# Designing a minibinder for a NapD family protein

A small, polar serine sits among the isoleucines and valines on the sheet of this target, a NapD family protein from Xanthomonadaceae. Nothing here is measured: all structures and effects on binding are predictions.

Target: MNDERHAEVHIASFVLQHRADALDVVRAALAAEPELELAIAGDTRSVVLCETADRFRVMDLIDALREVPGVLNVLLVHHHAEPPEALDEPVSPAVASGASA

Starting binder: SRSEEARRRILERFRRALDEEEGAAAFDALEEAVRDYRDELSEDVRDRIIELLRSALEELGEGAEGMTRREFIRKAGRLGAHGLARVIELLEQQ

Predicted structure:
């Protein structure tokens, strides 16, 4: 009856290492994936955010990015998962004041 | 090489801290890692990493009172990944 207690939204961040001349190809590849966002464009290292409802999808997206021409490496930096209801709540006063656990 | 292996270990410790800790605790763990590896880092690289970490922590806390958890986690992920990318560049230069 609580089959959905494991339903979670996954938020991840990647460092994408790429050739300096590949940024336009990277932008196009990211624009084709609604679950991905180019958060910071760098000369040879860019930051990508991922938000998806499926943990296996995170790895599929990483694998796909590794195949984009000019991408040399994809490093998974941060991976967080929690229920969508929790993600819509405000940060706690403790977190907001910098007194996190 | 041994130099590349040491760099890889430092980066893996940084990545794990960003993945396993939240907020200020992640950046505290990163600063401790810089202190633990001080013999592997030039003074200039060490000082630049510390300044980067302090700046990222300050930015993470800006506007937090108005954020949802989604917004905060996305911001933390963006700043953490950007911080790691810049640390990689600094380690490659020394």
């Amino acid at each position: 009856m609580n089959d959905e207690r494991h339903a979670e939204v996954h938020i991840a961040s990647f460092v994408l290492q790429h050739r300096a001349d590949a940024l336009d190809v990277v932008r196009a590849a990211l624009a084709a994936e609604p679950e991905l966002e180019l958060a910071i464009a760098g000369d040879t290292r860019s930051v990508v955010l991922c938000e998806t409802a499926d943990r296996f999808r995170v790895m599929d997206l990483i694998d796909a990015l590794r195949e984009v021409p000019g991408v040399l490496n994809v490093l998974l930096v941060h991976h967080h998962a929690e229920p969508p209801e929790a993600l819509d709540e405000p940060v706690s006063p403790a977190v907001a004041s910098g007194a996190s656990a | 090489s041994r130099s590349e292996e040491a760099r890889r270990r430092i980066l893996e410790r940084f990545r794990r801290a960003l993945d396993e800790e939240e907020g200020a605790a992640a950046f505290d763990a990163l600063e401790e890692a810089v202190r633990d590896y001080r013999d592997e880092l030039s003074e200039d690289v060490r000082d630049r990493i510390i300044e980067l970490l302090r700046s990222a922590l300050e930015e993470l806390g800006e506007g937090a009172e108005g954020m949802t958890r989604r917004e905060f986690i996305r911001k933390a992920g963006r700043l953490g990944a950007h911080g790691l990318a810049r640390v990689i560049e600094l380690l490659e230069q020394q």

The 94-residue binder lays its fourth helix against that sheet. Each candidate mutates the current lead, initially the starting design, and is compared with it. Target residues are marked as such; all others are the binder's.

## Ser55Ala+Leu57Arg

Neither Ser55 nor Leu57, in helix 3, steadily touches the target. Can mutating them matter?

Prediction: A gain, and this becomes the current lead. Arg57 grazes target Ser97, while Glu22 and Phe72 pick up target Val95 and Ala96, respectively. The target's tail may settle better, though neither mutation is isolated.

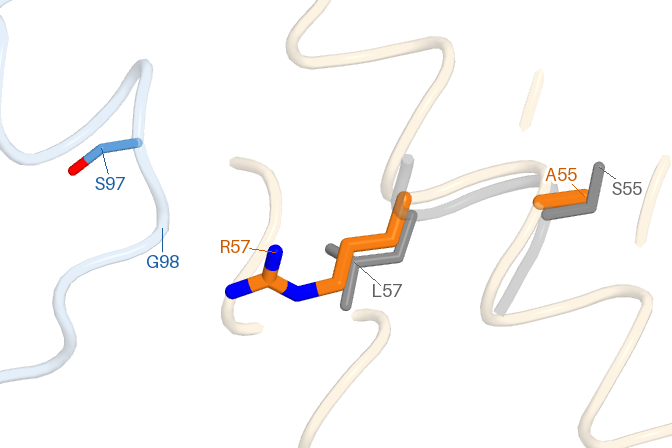
Leu57Arg and Ser55Ala with target Ser97 and Gly98; close-ups show old side chains gray, new ones orange and target residues blue. The close-ups each come from a single predicted structure, whose polar contacts are dashed; the text follows the consensus of the predictions, so the two can differ.

## Arg69Lys+Ala81Tyr

In helix 4, Arg69 pairs with target Glu82, and Ala81 rests on target Val47 and Val77. What do lysine and tyrosine do?

Prediction: A large loss. Lys69 keeps the salt bridge. Tyr81 reaches target Ser13 and His78, but Ala85 loses target Val15, suggesting that the ring props the helix off the sheet.

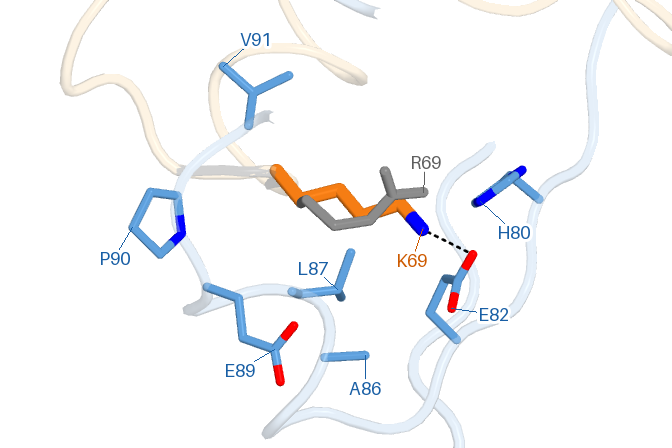
Arg69Lys with target Glu82, Leu87 and Glu89.

## Leu18Ser+Arg57Leu

Leu18, in helix 1, leans on target His78, and Arg57 grazes target Ser97. How do serine and a restored leucine fare?

Prediction: They come out behind. Ser18 only brushes target Val77, and Leu57 has no lasting partner. Reduced hydrophobic cover at 18 may contribute, as may the reversion.

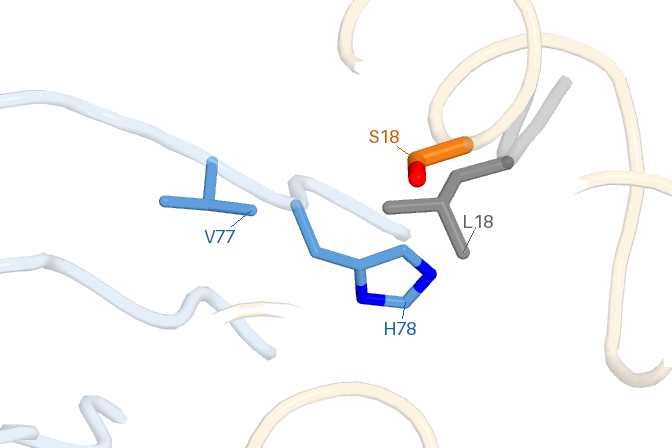
Leu18Ser with target Val77 and His78.

## Asp28Ala+Arg69Asn+Arg74Lys

Asp28, in helix 2, skims target Gly98. Arg69 pairs with target Glu82, and Arg74, in helix 4, with target Glu37 and Glu51. What do these mutations change?

Prediction: The candidate finishes about level. Ala28 loses contact, and Lys74 bridges only to target Glu51. Asn69 gives up its salt bridge but keeps backbone hydrogen bonds to target Leu87 and Glu89, which may matter more.

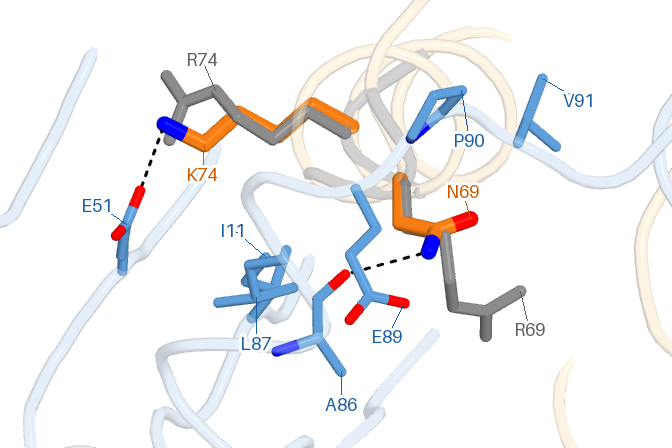
Arg69Asn and Arg74Lys with target Glu51, Ala86, Leu87 and Glu89.

## Ala81Glu+Glu92Ile

Ala81 faces target Val47 and Val77, while Glu92, late in helix 4, pairs with target Arg45. What follows from adding one charge and removing another?

Prediction: The candidate falls far behind. Glu81 presses on target Val15, Val47 and Val77, where burying a carboxylate is probably costly. Ile92 also forfeits the salt bridge.

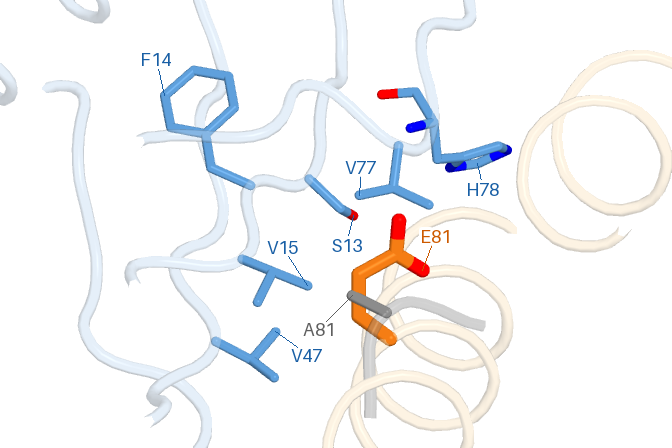
Ala81Glu with target Ser13, Val15, Val47 and Val77.

## Gly23Trp+Arg70Ser

Loop residue Gly23 lies lightly against target Val95, and Arg70, in helix 4, bridges to target Glu51 and Asp88. How do tryptophan and serine compare?

Prediction: Little changes. Ser70 loses the salt bridges but retains its backbone bond to target Leu87. Either the charge is dispensable or Trp23, now against target His78, compensates.

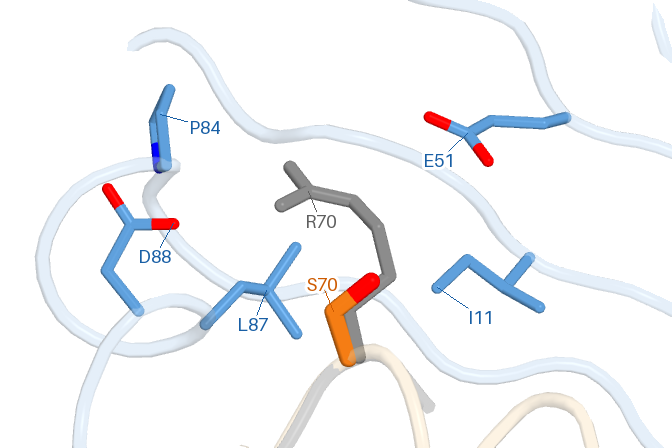
Arg70Ser with target Glu51, Leu87 and Asp88.

## Met67Tyr+Arg69Ala

Loop residue Met67 bonds backbone to backbone with target Val91, as Arg69 does with target Leu87 and Glu89. Do their side chains matter?

Prediction: The result is roughly a tie. The bridge to target Glu82 disappears, but the backbone bonds persist, suggesting that this segment grips mainly through its main chain.

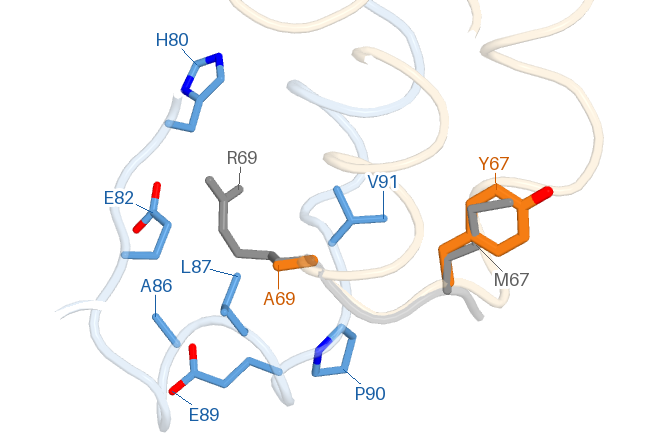
Arg69Ala and Met67Tyr with target Glu82, Leu87, Glu89 and Val91.

## Arg74Lys+Gly77Ala

Arg74 lies on target Ile11 and Leu49 and pairs with target Glu37 and Glu51. Gly77, in helix 4, bonds through its backbone to target Ser13. What happens with lysine and alanine?

Prediction: No clear change. Lys74 releases target Glu37 and Leu49, while Ala77 keeps the bond and adds target His78. Small effects may cancel.

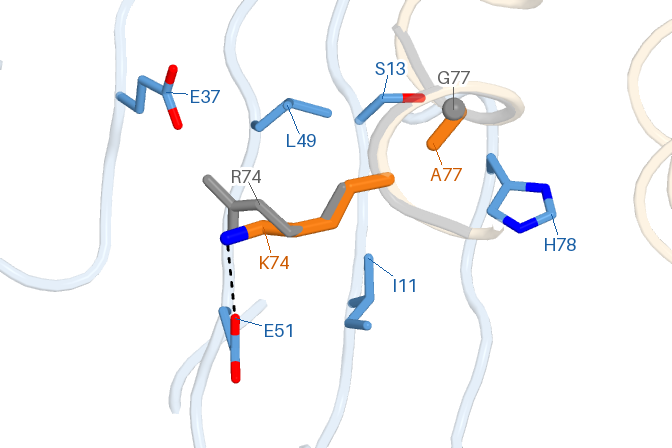
Arg74Lys and Gly77Ala with target Ser13, Glu37, Glu51 and His78.

## Leu18Ser+Ile73Phe+Gly77Phe

Leu18 touches target His78; in helix 4, Ile73 covers target Ile11 and His80, and Gly77 bonds to target Ser13. How does a serine with two aromatic rings perform?

Prediction: A loss. Phe73 trades target Ile11 for Leu87, and Phe77 spreads over target Ile11, Ala12 and His78 through His80. Leu18Ser appears in another losing candidate, so the rings need not be responsible.

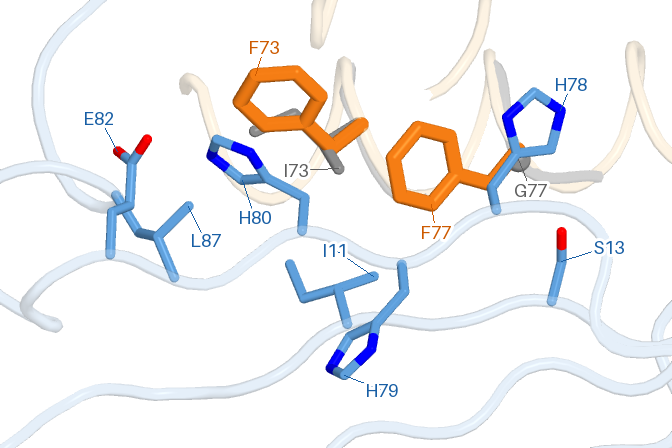
Gly77Phe and Ile73Phe with target Ile11, His78, His80 and Leu87.

## Phe72Asp+Leu84Ile

In helix 4, Phe72 nestles against target Val91, Val95 and Ala96, and Leu84 against target Val77. What do aspartate and isoleucine bring?

Prediction: A large loss. Ile84 keeps its partner, but Asp72 holds only target Val91, and Ala64 loses target Ala96. The likelier cause is a charge replacing the ring that supports the target's hydrophobic tail residues.

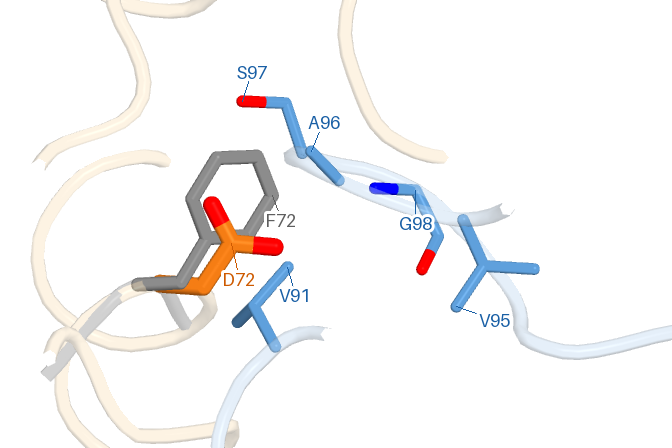
Phe72Asp with target Val91, Val95 and Ala96.

## Phe14Gln+Ala85Met

Phe14, in helix 1, has no steady target partner, whereas Ala85, in helix 4, meets target Val15 and Arg45. Where do glutamine and methionine leave the design?

Prediction: Behind the current lead. Neither position changes partners, so the contacts offer little explanation. Methionine may crowd the sheet, or glutamine may weaken the binder's own packing.

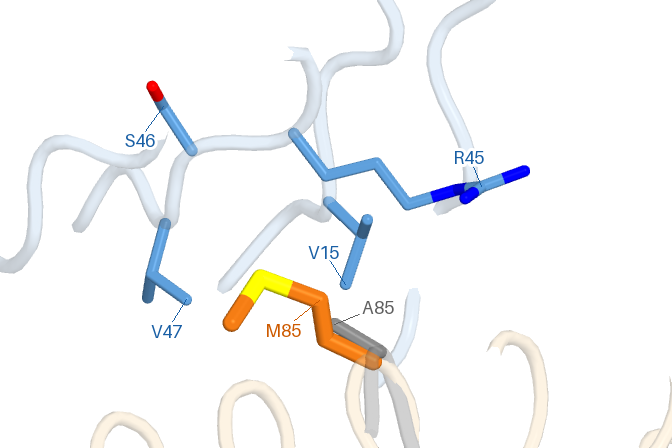
Ala85Met with target Val15 and Arg45.

## Leu18Ser+Ala25Asp+Gly77Phe

Leu18 touches target His78, Ala25 in helix 2 skims target Gly98 and Ser100, and Gly77 bonds to target Ser13. What does this combination do?

Prediction: It comes out behind. Ser18 hydrogen-bonds to target His78, Asp25 skims only target Ser100, and Phe77 packs broadly but loses the Ser13 bond. Phe77 always accompanies Ser18, so its own effect remains unclear.

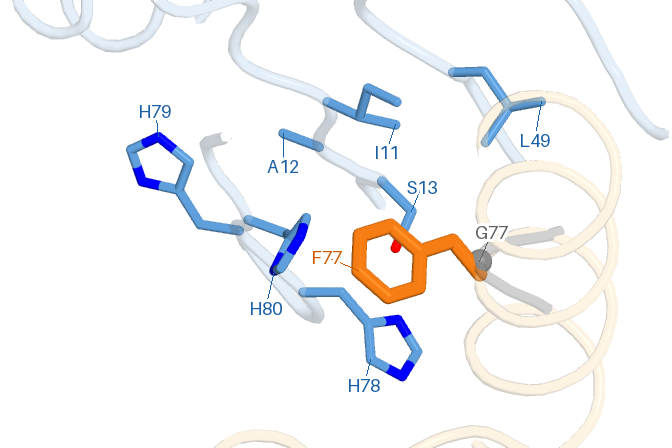
Gly77Phe with target Ile11, Ser13, His78 and His80.

## Leu18Ile+Arg69Ile+Ala81Met

Leu18 contacts target His78, Arg69 target Glu82 and Leu87, and Ala81 target Val47 and Val77. Do these hydrophobic replacements suit them?

Prediction: A loss. Ile18 keeps its partner and Ile69 its backbone bonds. Met81 leaves target Val77 for Ser13 through Val15, and Gly77 loses its hydrogen bond. Bulk at 81 again seems to shift the helix.

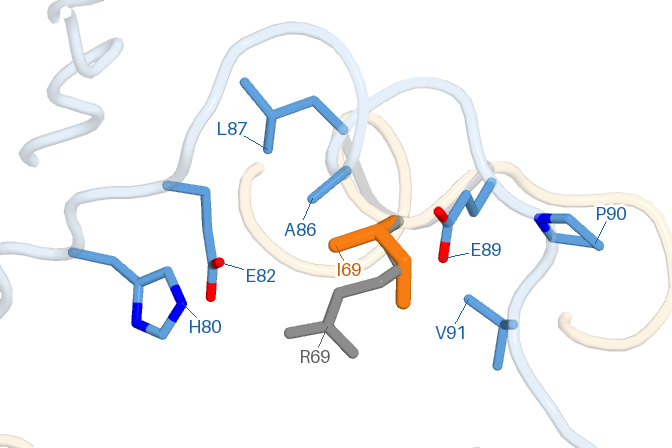
Arg69Ile with target Leu87, Glu89, Pro90 and Val91.

## Val45Ile+Gly77Ala+Gly80Leu

Val45, in helix 3, makes no steady target contact. In helix 4, Gly77 bonds to target Ser13 and Gly80 brushes target Val77. What does enlarging all three do?

Prediction: The candidate comes out ahead and becomes the current lead. Ala77 and Leu80 both meet target His78, Glu22 engages target His80, and Arg57 bonds to the backbone of target Gly98; Ile45 stays out of contact. Replacing glycines plausibly fills space and steadies the helix, though no mutation is tested alone.

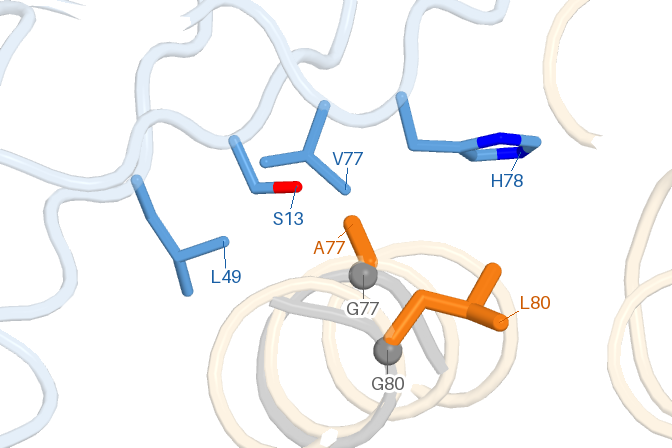
Gly77Ala and Gly80Leu with target Ser13, Val77 and His78.

## Arg69His+Ala77Asn

Arg69 pairs with target Glu82, and Ala77 contacts target Ser13 and His78. How do histidine and asparagine compare?

Prediction: About even. His69 hydrogen-bonds to target Glu82 and keeps its backbone bonds. Asn77 bonds further to target Ser13 but leaves His78, perhaps an equal trade.

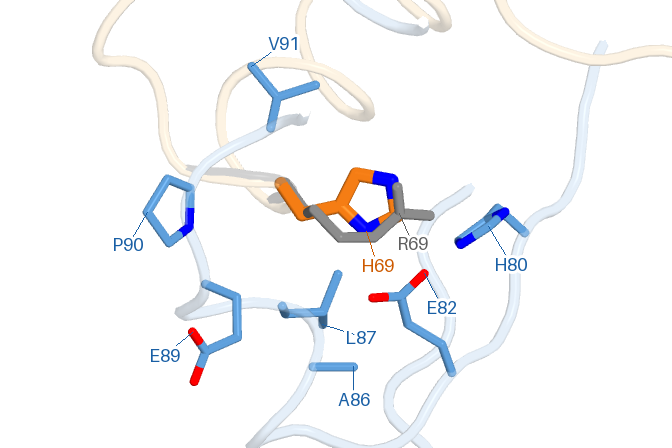
Arg69His with target Glu82, Leu87 and Val91.

## Ile73Thr+Ala77Ile+Glu92Met

Ile73 covers target Ile11 and His80, Ala77 meets target Ser13 and His78, and Glu92 pairs with target Arg45. What is the net effect?

Prediction: Essentially no change. Thr73 releases target Ile11, which Ile77 picks up along with target Leu49, possibly compensating. Met92 loses the salt bridge, suggesting that Glu81 drives the earlier loss with Ala81Glu+Glu92Ile.

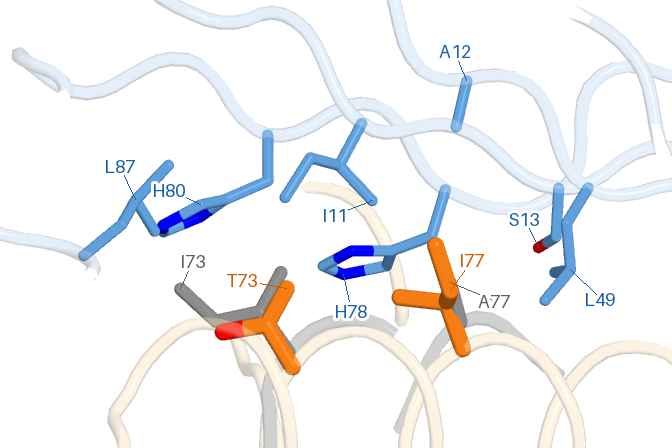
Ala77Ile and Ile73Thr with target Ile11, Leu49, His78 and His80.

## The resulting design

The best design overall carries Val45Ile+Ser55Ala+Leu57Arg+Gly77Ala+Gly80Leu. It comes out ahead of the start in the prediction, with a confidently modelled interface.

Final binder: SRSEEARRRILERFRRALDEEEGAAAFDALEEAVRDYRDELSEDIRDRIIELLRAAREELGEGAEGMTRREFIRKAARLLAHGLARVIELLEQQ

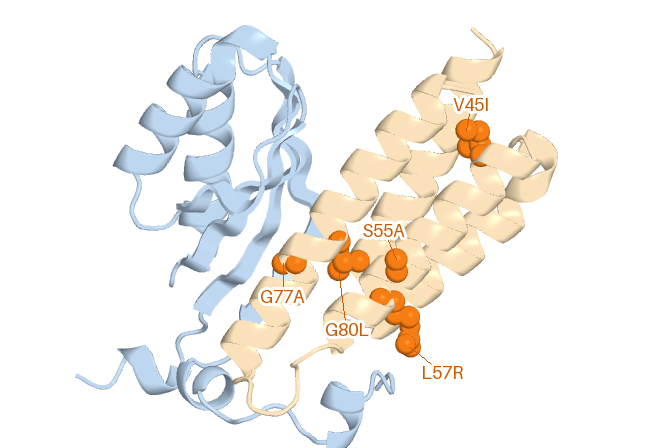
The whole final complex, with the target pale blue, the binder pale orange and side chains that differ from the start as orange spheres.

## What this target wants

The predictions favor a helix lying close to the target's sheet, with alanine at 81 against target Val47 and Val77, and probably at 85 against target Val15. They favor Phe72 supporting target Val91 and Val95, and Ala77 with Leu80 beside target His78. Position 77 also accommodates asparagine or isoleucine in the combinations tried.

Positions 67, 69 and 70 hold the target's Leu87-to-Val91 stretch through backbone bonds and accept varied side chains. The salt bridges from 69, 70 and 92 appear individually negotiable, and lysine can serve at 74.

The predictions argue against bulk or charge at 81, aspartate at 72 and serine at 18, with the caution that each is seen only alongside other mutations.